Q: What is the target, and what is the starting design?

A: The target is a DinB superfamily protein from Planctomycetia: MGKRKLSFGSLDEAADEIRRLRDGGYQPLVKWNLSECCEHLDKTMQAGMTGSIKPLPWVLRATVFRAMTEAIMAIGRMPGGAPAPPEIAPQEHAEDEPAVIDACLATLDRAAAFQDPLPTHMFSTGMNARKWKRLMCVHAAHHLGNLQPKQG

The starting design is a 91-residue minibinder: QDYMAIIAKQLEKYMEKLEKLLAEIEEAKKKGGDPKKIKKLKKKAATVLRDMVHLVIDWFHVMEDDDDDDDDHHHHFKKIAEKAIEEALEQ

All structures and effects described here are computational predictions for the interface, not measurements.

Q: How does the binder sit?

A: Its three helices cover a mostly nonpolar stretch of the target, from Leu56 to Ala82. The first helix meets both ends of that stretch, the second runs from target Leu60 to Gly80, and the third lies against target Trp58, Thr63, Ala67 and Met68.

Q: What does M4E+D67L do?

A: This mutant is predicted to strengthen binding. Binder Met4 rests against the target's Pro79 and Gly80; glutamate gives up the proline but hydrogen-bonds to the Gly80 backbone. Binder position 67, in a loop, has no lasting contact either way. The new bond may explain the gain, though neither swap is tested alone. Both carry into the current lead.

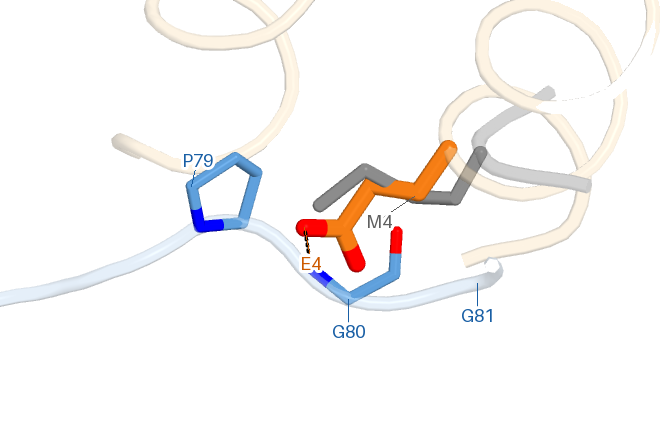
M4E beside target Pro79, Gly80 and Gly81, with the old side chain gray, the new one orange and target residues blue. In every panel, a dashed line is a polar contact in that particular model; some don't hold up in repeat predictions, and the text doesn't count them.

Q: And F60L?

A: It is expected to reduce affinity sharply. Binder Phe60, on the second helix, spans target Met68, Ala71, Ile72, Ile75 and Pro79. Leucine keeps only Ala71, and new contacts elsewhere do not compensate. In this background, the smaller side chain seems to leave the hydrophobic patch underfilled.

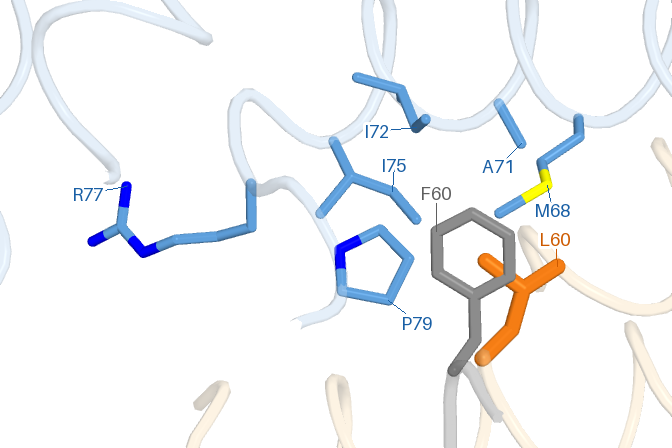
F60L among target Met68, Ala71, Ile72, Ile75 and Pro79.

Q: What about F77V?

A: The swap is computed to be about neutral and is not kept. On the binder's third helix, Phe77 touches target Ala67 and Met68. Valine meets Ala71 instead, while binder His73 picks up target Ile75, so the ring appears replaceable.

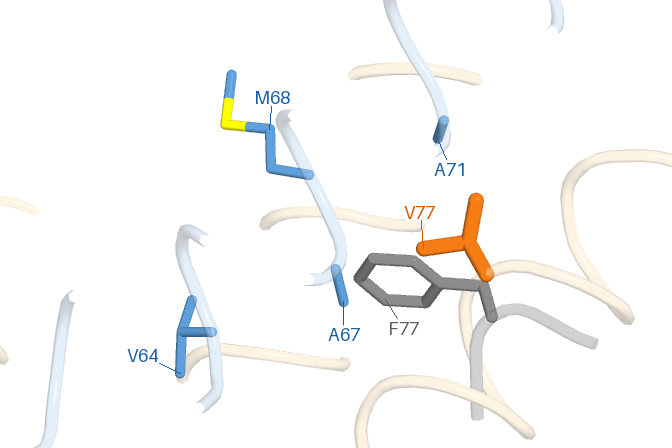
F77V near target Ala67, Met68 and Ala71.

Q: How does W59M fare?

A: It is predicted to impair binding severely. Binder Trp59 lies against target Met68, Pro79 and Ala82 and hydrogen-bonds to the Gly80 backbone. Methionine has neither the broad ring nor its NH donor. The mutant cannot be placed reliably, so its contacts are unknown.

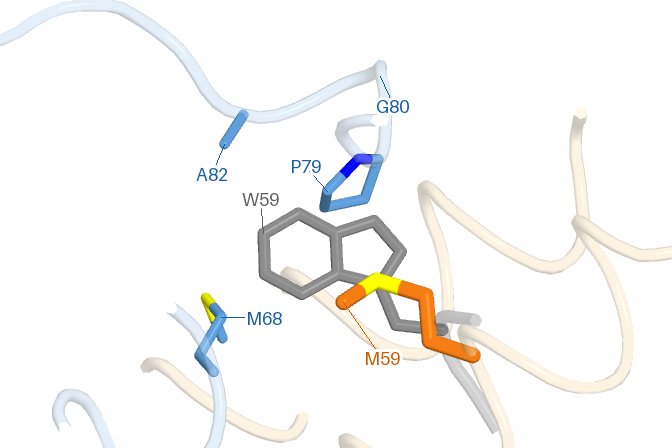
W59M with target Met68, Pro79, Gly80 and Ala82.

Q: What happens with I85Y?

A: This is expected to hurt. Binder Ile85 sits against target Thr63, whereas tyrosine finds no stable partner. Contacts with target Trp58, Leu60 and Val64 also disappear elsewhere, suggesting that the bulky ring shifts the binder.

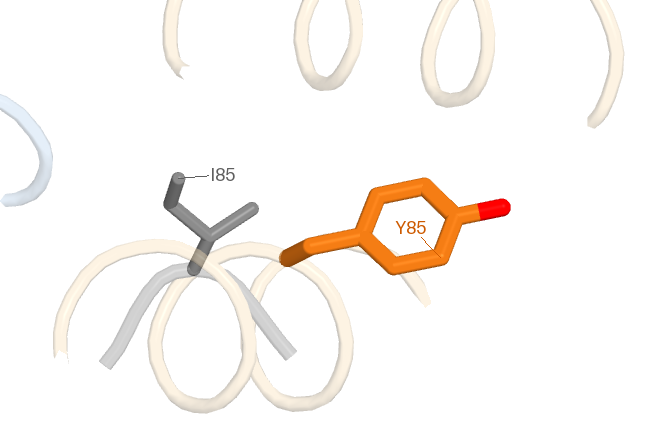
I85Y, with the old binder laid onto the new pose and no target residue close enough to draw.

Q: And E19K?

A: The swap is computed to be unfavorable. Glutamate and lysine both touch target Pro57 from the binder's first helix. The charge reversal may matter, but the contacts do not explain the loss.

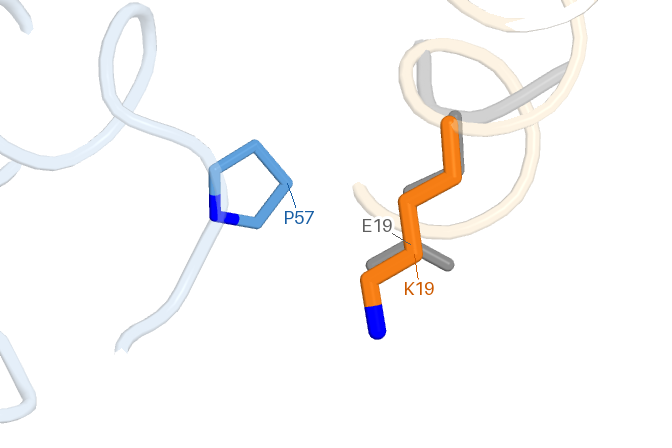
E19K beside target Pro57.

Q: What does F60M do?

A: It is predicted to weaken binding greatly. No dependable placement emerges. A flexible methionine may be a poor substitute here for the binder's ring, which reaches from target Met68 to Pro79.

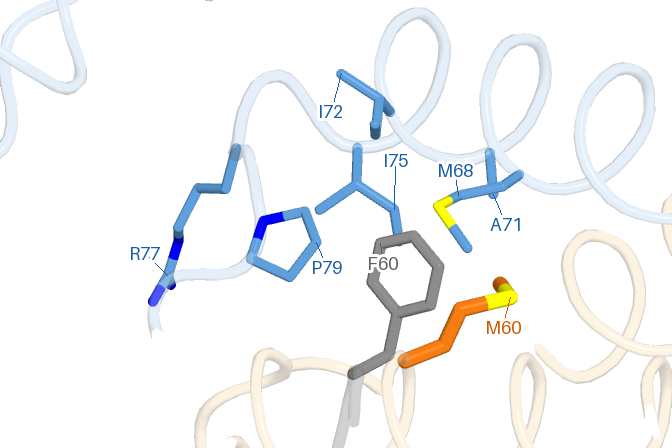
F60M among target Met68, Ala71, Ile72, Ile75 and Pro79.

Q: How about L49H?

A: It is expected to reduce affinity. Binder Leu49, on the second helix, contacts target Val64; histidine only grazes Val59 and Thr63. The binder's third helix gains target Ala67 through Ile85 but loses Thr63 and Trp58, so the ring perhaps disturbs the neighboring fit.

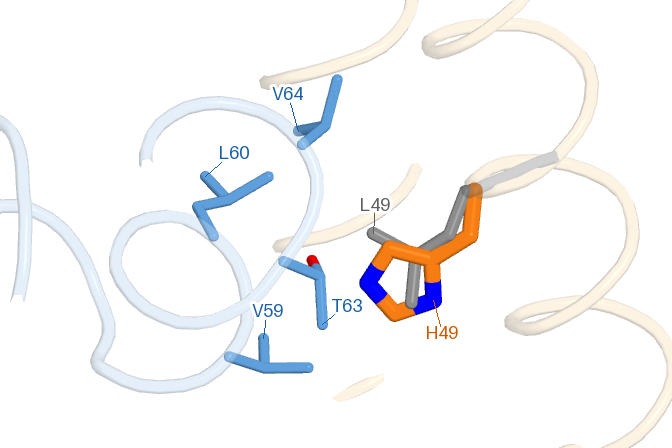
L49H near target Val59, Thr63 and Val64.

Q: And L22H?

A: That is computed to be strongly unfavorable. In the current lead, binder Leu22 nestles against target Pro57 and Val59. The more polar histidine holds neither, which suggests this spot needs nonpolar packing.

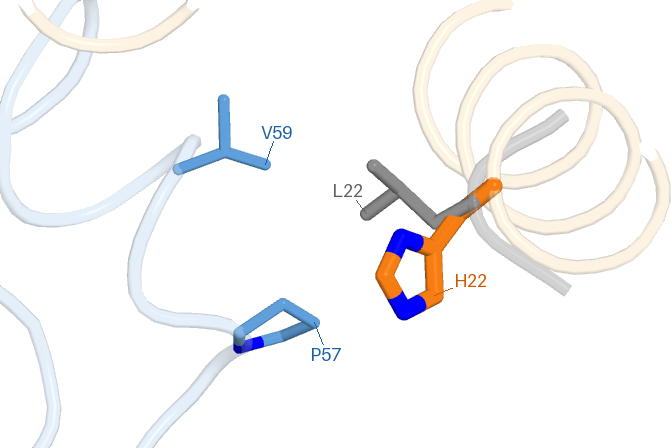
L22H beside target Pro57 and Val59.

Q: What comes of M63Q+I80L?

A: The pair is expected to hurt badly. Binder Met63 lies along target Arg77, Met78 and Pro79, with a backbone hydrogen bond to Arg77, while binder Ile80 has no regular partner. The mutant's position is uncertain. Losing methionine's nonpolar surface is a plausible cause, but the swaps cannot be separated.

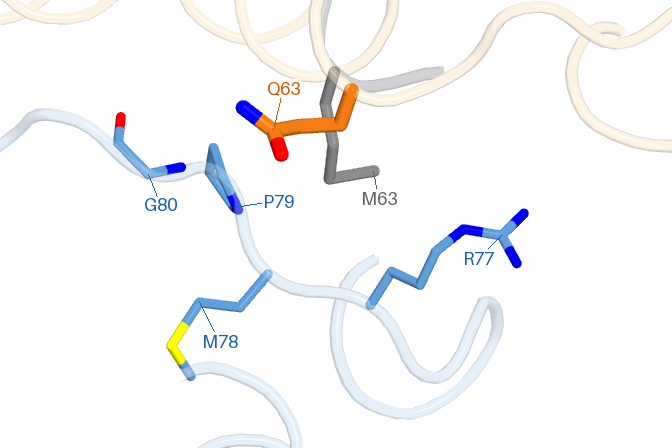
M63Q by target Arg77, Met78, Pro79 and Gly80.

Q: What about H74L?

A: It is predicted to improve binding. Binder His74, on the third helix, has no persistent contact, and leucine just brushes target Ile75. Binder His73 also meets Ile75, and binder Glu64 forms a salt bridge with target Lys5, so the benefit may be largely indirect. The swap joins the current lead.

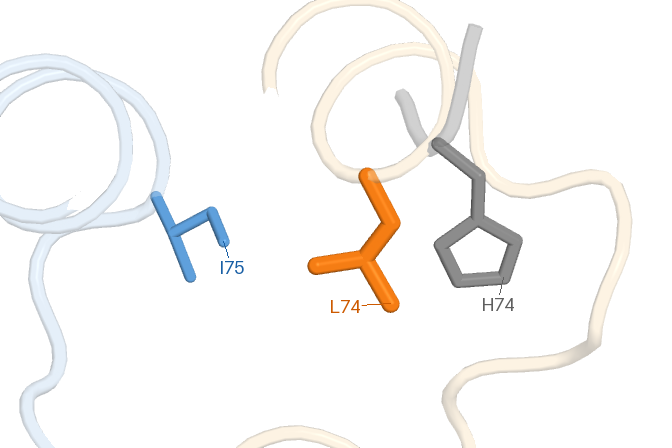
H74L beside target Ile75.

Q: And L49E?

A: This is expected to enhance affinity. Like leucine, the binder's glutamate touches target Val64, but it also lies against Thr63 and hydrogen-bonds to it. Its flexible stem and polar tip seem to suit this mixed surface in a way histidine's ring does not. It is carried forward too.

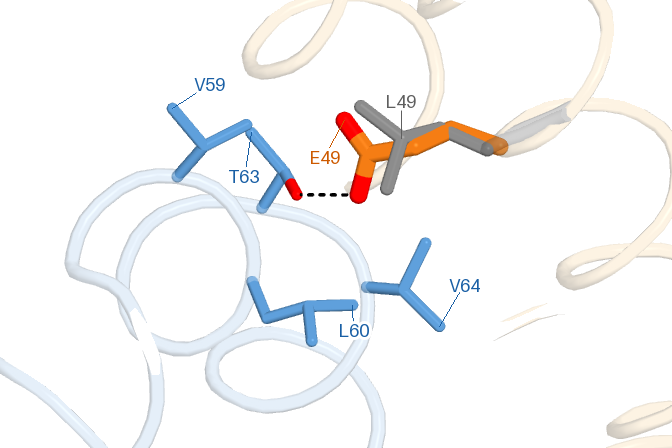
L49E near target Thr63 and Val64.

Q: How does Y14D+A84D fare?

A: The mutant is predicted to weaken binding. Binder position 14 stays off the target before and after. Binder Ala84 fits against target Thr63, whereas aspartate only skims Ala62 and Thr63. Binder Glu49 loses its packing with Thr63, and binder Ile80 loses target Ala67. Charge may be unwelcome at 84, though Y14D could also destabilize the binder's first helix.

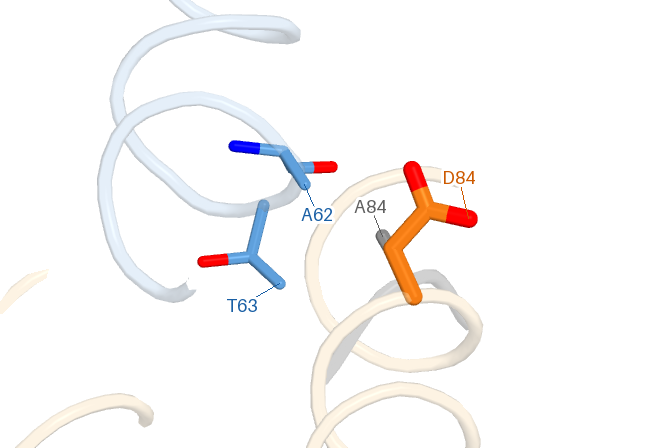
A84D beside target Ala62 and Thr63.

Q: What does F60L do in the current lead?

A: Here it is predicted to leave binding about unchanged, and it is not adopted. Leucine retains only target Pro79, and binder Glu49 loses target Val64. Since the earlier large penalty, the lead has acquired H74L and L49E. These may make the ring less necessary, although the contacts do not show how.

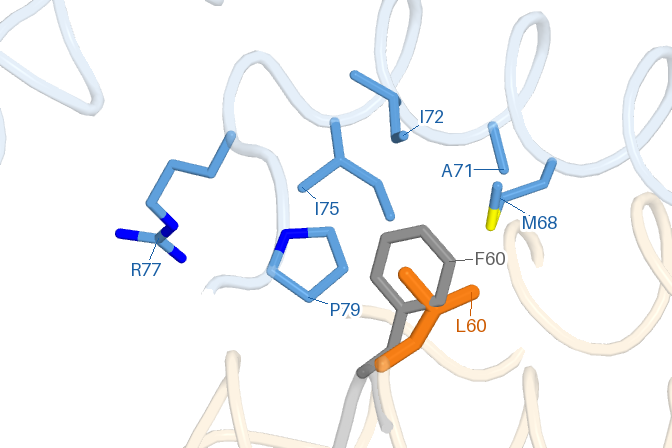
F60L in the updated lead, among target Met68, Ala71, Ile72, Ile75 and Pro79.

Q: And W59M+H75A?

A: It is computed to be unfavorable. Methionine keeps only target Pro79, and the hydrogen bonds from both binder Trp59 and Glu4 to target Gly80 vanish. Binder position 75 has no consistent contact either way. The earlier W59M result points to the missing tryptophan, though H75A may contribute.

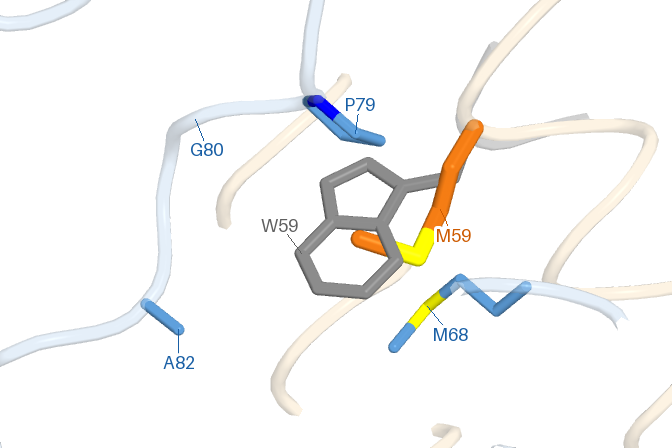
W59M with target Met68, Pro79, Gly80 and Ala82.

Q: What happens with A81M?

A: It is expected to reduce affinity greatly. Binder Ala81 is only just in reach of target Ala67, and methionine presses against both Ala67 and Thr63. However, binder Glu49 and Ala84 lose their packing with Thr63, and binder Ile80 loses Ala67. The longer side chain probably wedges its neighbors away.

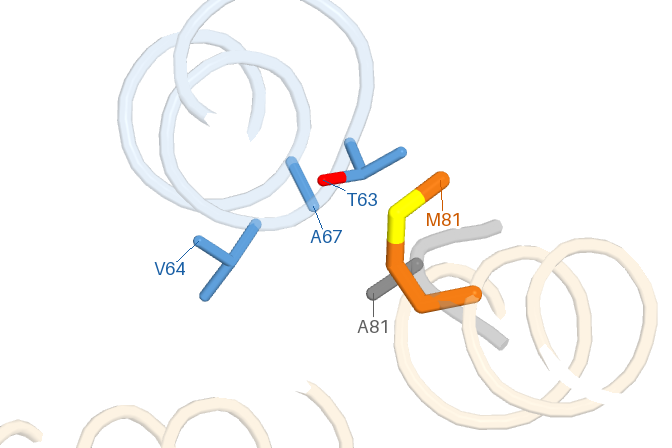
A81M near target Thr63, Val64 and Ala67.

Q: Which design is best overall?

A: The one carrying M4E+L49E+D67L+H74L, predicted to bind far better than the start, with a confidently modelled interface: QDYEAIIAKQLEKYMEKLEKLLAEIEEAKKKGGDPKKIKKLKKKAATVERDMVHLVIDWFHVMEDDLDDDDDHLHHFKKIAEKAIEEALEQ

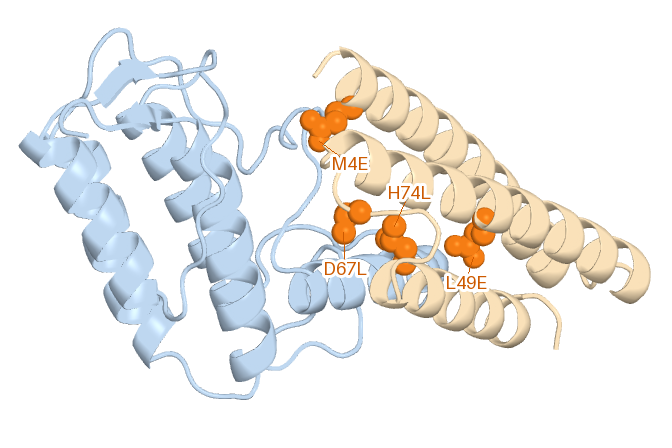
The final complex, with the target pale blue, the binder pale orange and the side chains that differ from the start as orange spheres.

Q: What does this target want from a binder?

A: The predictions favor a nonpolar core with well-placed polar partners. On the binder, that means tryptophan at 59 for packing and a bond to target Gly80, and leucine at 22 against target Pro57 and Val59. Phenylalanine is the safest choice at 60, although the later lead tolerates leucine. Methionine at 63 is probably worth keeping, while 77 accepts valine.

Glutamate is favored at binder position 49 for target Thr63, at 19, and possibly at 4 for the target's Gly80 backbone. Leucine at 74 is expected to help, and the binder's Glu64 and Asp66 pair with target Lys5 in the final model. The predictions argue against histidine at 22 or 49, lysine at 19, methionine at 59 or 60, added bulk at 81 or 85, and perhaps charge at 84, where the third helix lies close to the target.